The starting design is a 123-residue nanobody that sits against the ribosomal silencing factor RsfS from Alphaproteobacteria, using all three CDR loops and part of its framework.

Target: MPERTLELILAVLDEDKAEDTITIDLRGKTSMADYLVVTTGRSARQVGAMSDHVARRLRDLGIHVGNPEGYPQCDWVLVDSGDVIVHLFRPEVRAFYCIEKMWGVEPPASLKTLTDGFDGGPAQ

Starting design: ELQLVESGGGLVQAGGSLTVSCAASGFISSYEAVGWSRQAPGKERELVAAIRSDGSTNYADTVKGRFTISRDNAKNTLYLQMNSLKPEDTAMYYCAAFQALYSGGKQRPYGYWGQGTQVTVSG

Numbering runs sequentially along each chain, without an antibody scheme. The binder's Ala33, Leu47, Ala50, Ala96 and Phe98 surround target Phe96, which lies in a helix, while its Glu44, Arg45, Asp54 and Arg108 form salt bridges.

All structures and outcomes here are computed, and none is confirmed by experiment. Each variant carries binder mutations and is compared with the template, the best design so far.

Is Asp54 to Glu predicted to give a better, worse or equivalent binder?

Result: A worse one. In CDR2, Asp54 forms a salt bridge with target Lys101, and the variant has no reliable pose. Glutamate keeps the charge, so its extra length may be the problem.

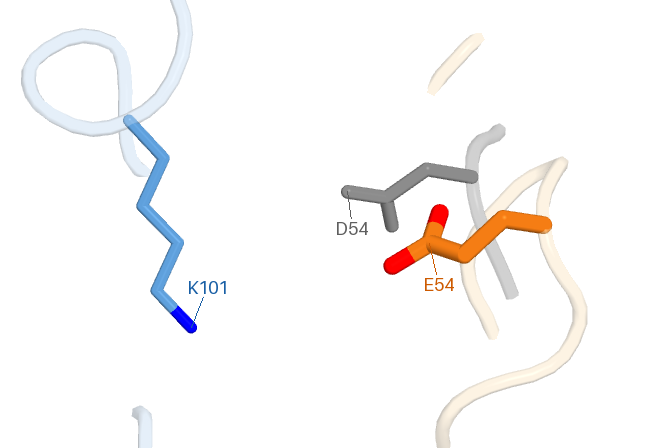
Asp54 to Glu beside target Lys101, with the old side chain gray, the new one orange and the target residue blue. Dashes in these pictures mark polar contacts in a single prediction; some don't hold up in repeat predictions, and the text doesn't count them.

Do Glu32 to Asp and Asn58 to Lys together improve recognition of the target?

Result: No, predicted recognition worsens. In the template, Glu32 of CDR1 hydrogen-bonds to target Tyr97, and Asn58 of CDR2 to target Thr113 and the Ala95 backbone. The variant's placement is uncertain, and neither mutation can be blamed alone.

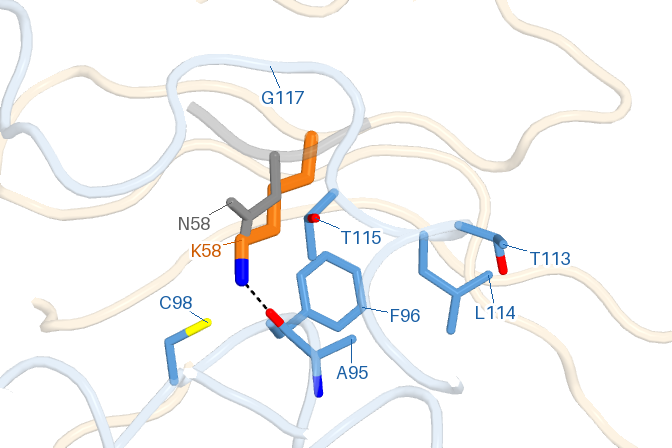
Asn58 to Lys near target Ala95, Thr113 and Leu114.

What verdict describes the expected binding consequence of Ala100 to Gly?

Result: Decline, and a large one. Ala100 in CDR3 only grazes target Trp76 and Tyr97, yet without its methyl group no convincing complex emerges. Glycine may leave the loop too flexible and this spot underfilled.

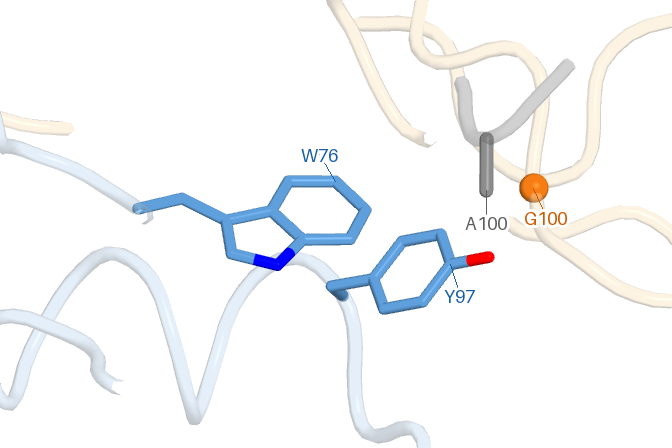
Ala100 to Gly beside target Trp76 and Tyr97.

Should Ala100 to Pro be avoided?

Result: Yes, predicted binding drops sharply. The light contact with target Trp76 and Tyr97 gives way to an uncertain pose. Proline restricts the backbone and removes its amide hydrogen, which may distort CDR3.

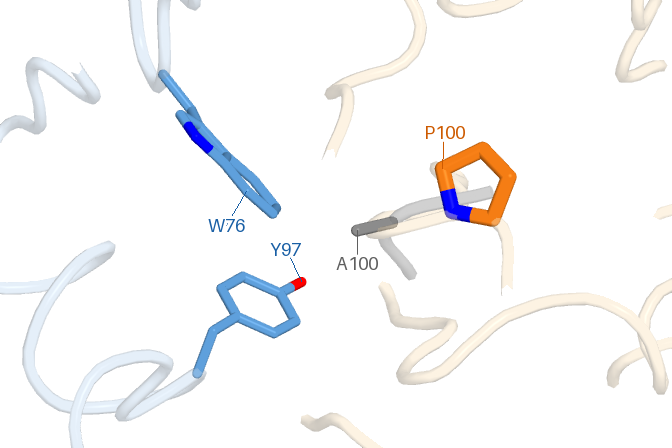
Ala100 to Pro with target Trp76 and Tyr97.

Suppose you need a binder at least as good as the template. Does Glu32 to Ala with Gly35 to Trp clear that bar?

Result: No, it is predicted to fall far short. Alanine cannot make the side-chain hydrogen bond to target Tyr97, and tryptophan may crowd target Phe96, which Gly35 of CDR1 just brushes. Either could explain why the variant cannot be placed reliably.

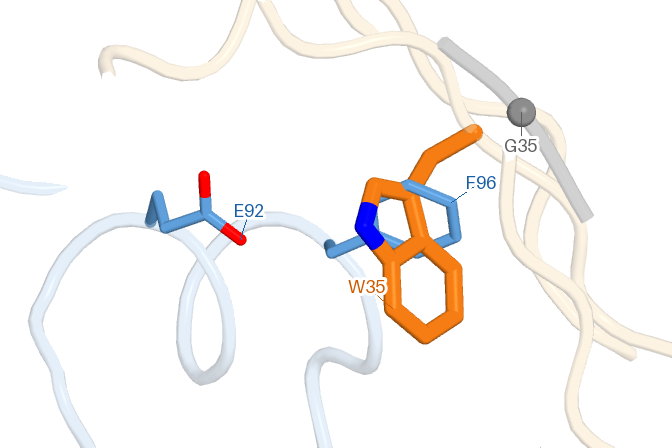
Gly35 to Trp, laid onto the template's pose, near target Glu92 and Phe96.

Do Ala33 to Trp and Ala100 to Val leave binding intact?

Result: No, they severely impair modelled binding. Ala33 of CDR1 nestles against target Phe96 and Tyr97, where an indole ring may not fit. With no dependable pose and a second change in CDR3, valine's own effect is unknown.

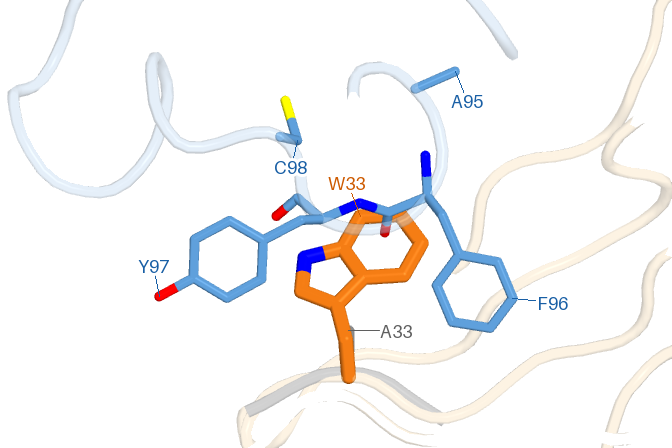
Ala33 to Trp, laid onto the template's pose, beside target Phe96 and Tyr97.

How would you rate Pro109 to Val: better, worse or equivalent?

Result: A far worse predicted binder. Pro109 in CDR3 rests against target Glu69, Trp76 and Leu78. Valine is also small and nonpolar but yields no trustworthy pose, suggesting that the ring's shape or rigidity matters.

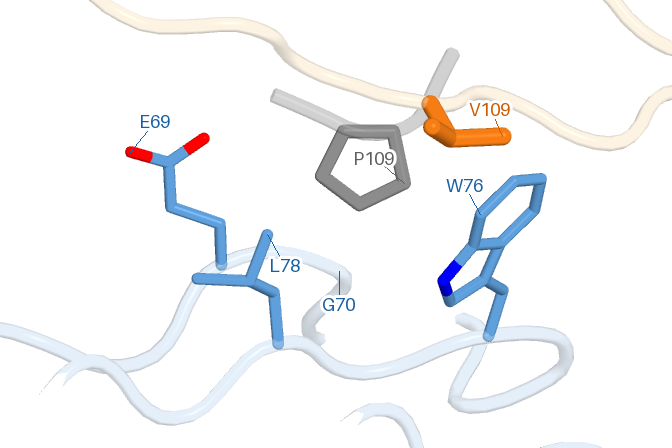
Pro109 to Val among target Glu69, Trp76 and Leu78.

Does Pro109 to Tyr confer better recognition?

Result: No, computed recognition is much worse. No clear arrangement replaces proline's packing against target Trp76 and Leu78. As with valine, losing the ring's fit or backbone constraint is a plausible cause.

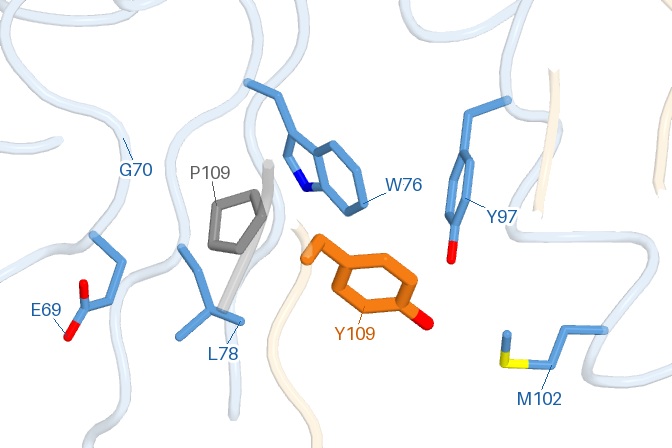
Pro109 to Tyr, overlaid on the template's pose, near target Glu69, Trp76 and Leu78.

What does Ala100 to Leu do to predicted binding?

Result: Improvement, by a wide margin. Where alanine hardly reaches the target, leucine packs against its strand residues Trp76 and His87. The longer nonpolar side chain probably fills space that alanine, glycine and proline cannot. This variant becomes the template.

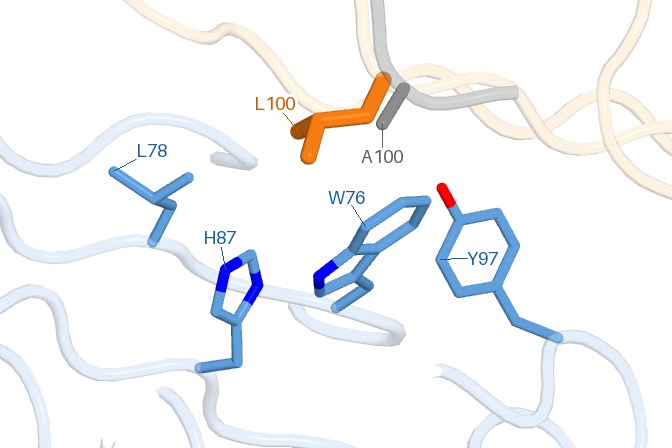
Ala100 to Leu with target Trp76, Leu78, His87 and Tyr97.

Should the combination of Glu32 to Asp and Gln99 to Arg be avoided?

Result: No, it boosts predicted binding. Asp32 keeps both the hydrogen bond and the packing with target Tyr97. In CDR3, Gln99 skims target Trp76, and Arg99 skims both Trp76 and Tyr97. These similar contacts do not explain the gain or show which mutation provides it. Both join the template.

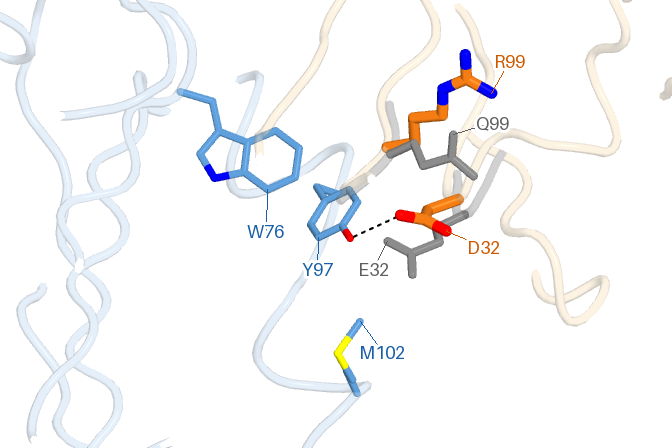
Glu32 to Asp and Gln99 to Arg near target Trp76, Tyr97 and Met102.

Does a variant with Asp32 to Glu and Gly35 to Tyr at least match the template?

Result: No, its expected binding falls well short. The pose is unresolved, but glutamate at 32 engages target Tyr97 in earlier templates, so suspicion falls mainly on position 35. Like tryptophan, tyrosine may be too bulky beside target Phe96.

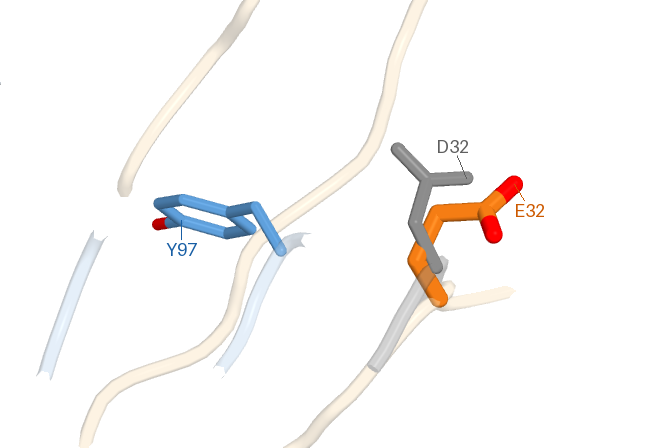
Asp32 to Glu beside target Tyr97.

Is binding preserved with Ala96 to Val and Pro109 to His?

Result: No, it is predicted to suffer greatly. These CDR3 mutations alter two packing sites at once, Ala96 against target Phe96 and Pro109 against target Trp76 and its neighbours. No reliable complex results, and losing the proline could be enough to account for that.

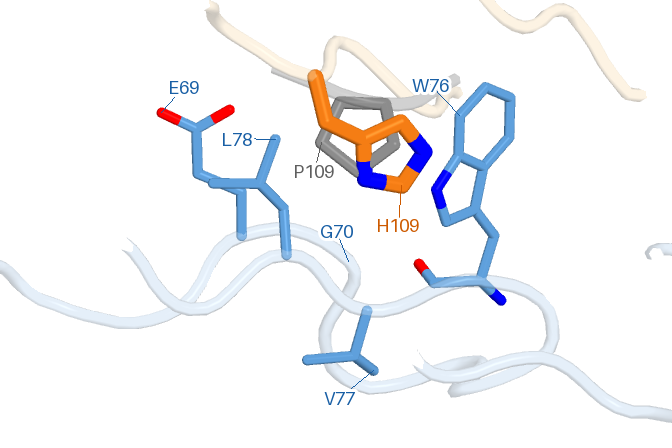
Pro109 to His near target Glu69, Trp76 and Leu78.

Is the variant with Arg52 to Tyr and Asn58 to Ser better, worse or equivalent?

Result: About equivalent in predicted binding. In CDR2, Tyr52 removes a positive charge near target Lys101, keeps that packing, and adds contact with target Cys98 and a hydrogen bond to the Phe96 backbone. Asn58 only lightly touches the target around Leu114 in this template, as does serine. Elsewhere, binder Glu44 loses its salt bridge to target Arg90, so gains and losses may cancel. Neither mutation is kept.

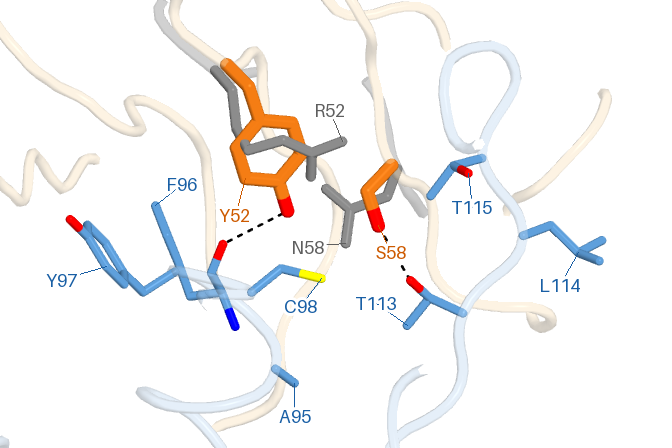
Arg52 to Tyr and Asn58 to Ser with target Phe96, Cys98 and Leu114.

Does Pro109 to Ser improve recognition of the target?

Result: No, modelled recognition worsens greatly. Small, polar serine gives no credible pose in place of proline's contacts with target Glu69, Trp76 and Leu78. That again points to a need for the ring itself.

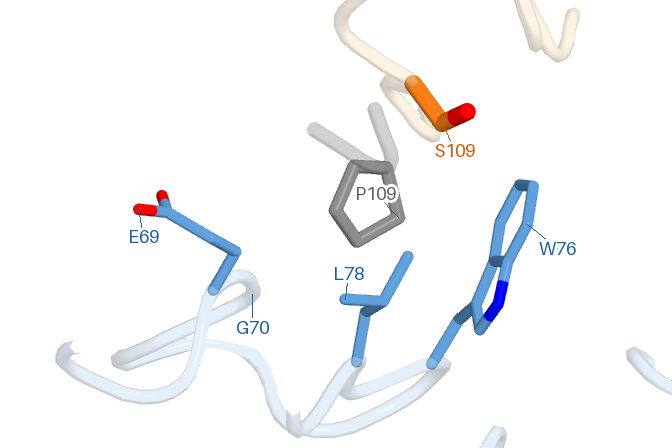
Pro109 to Ser, laid onto the template's pose, beside target Glu69, Trp76 and Leu78.

Which word sums up the predicted effect on binding of Asp32 to Leu with Leu100 to Phe?

Result: Decline, a steep one. Leucine's side chain cannot hydrogen-bond to target Tyr97, and phenylalanine may fit poorly against target Trp76 and His87. The placement is doubtful, and the two effects cannot be separated.

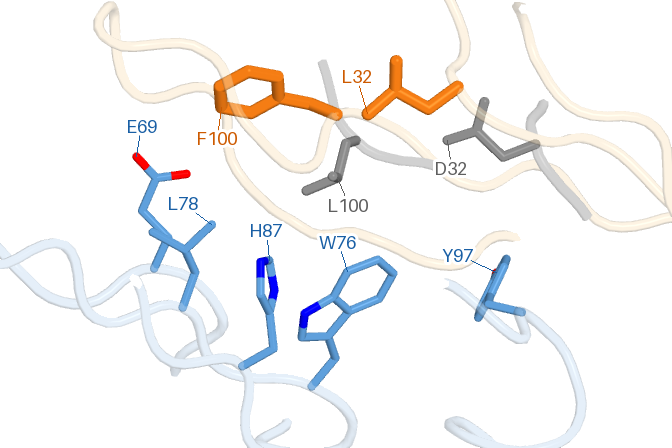
Leu100 to Phe and Asp32 to Leu with target Trp76, His87 and Tyr97.

Should Ala50 to Arg with Lys106 to Tyr be avoided?

Result: Yes, computed binding drops. Arg50 in CDR2 retains alanine's contact with target Phe96, reaches target Leu114, and hydrogen-bonds to the target backbone at Ala95 and Phe96. Nearby binder residues gain contacts too. However, Tyr106 in CDR3 gives up lysine's salt bridge to target Glu69, and binder Glu44 and Arg45 lose theirs to target Arg90 and Glu92. The lost charge pairs may outweigh the additions, and the template stands.

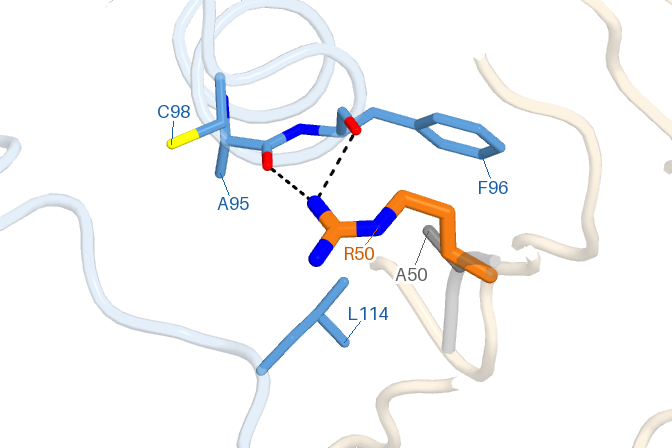
Ala50 to Arg among target Ala95, Phe96, Cys98 and Leu114.

The best design overall carries Glu32 to Asp, Gln99 to Arg and Ala100 to Leu. Its interface is modelled with confidence, and it is predicted to bind far better than the start.

Final design: ELQLVESGGGLVQAGGSLTVSCAASGFISSYDAVGWSRQAPGKERELVAAIRSDGSTNYADTVKGRFTISRDNAKNTLYLQMNSLKPEDTAMYYCAAFRLLYSGGKQRPYGYWGQGTQVTVSG

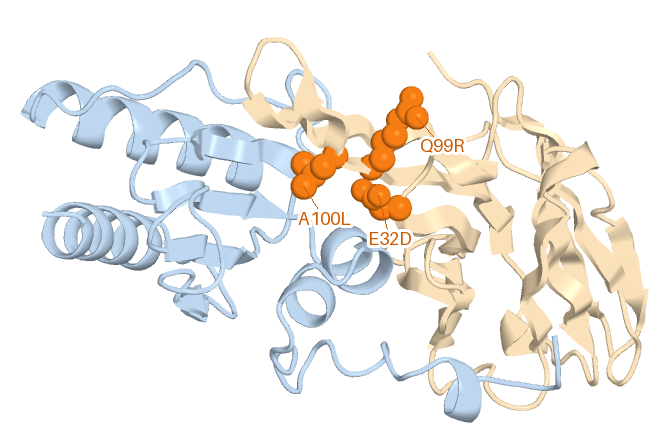
The final complex, with the target pale blue, the binder pale orange and the side chains that differ from the start as orange spheres.

Against this target, the predictions favor close nonpolar packing around its Trp76, Phe96 and Tyr97. On the binder, that means leucine at 100, proline at 109 and the aromatic Phe98, which contacts all three. They also favor an acidic side chain at 32 to hydrogen-bond with target Tyr97, best as Asp32 paired with Arg99. Small residues at 33, 35, 50 and 96 appear to leave room for target Phe96, although larger ones are tested only alongside other mutations.

Around this core, the preferred design pairs binder Glu44 with target Arg90, Arg45 with target Glu92, and Lys106 and Arg108 with target Glu69. Tyr52 and Ser58 are tolerated together on the binder. The predictions argue against replacing Pro109, putting glycine or proline at 100, lengthening Asp54, or adding contacts at the expense of those salt bridges.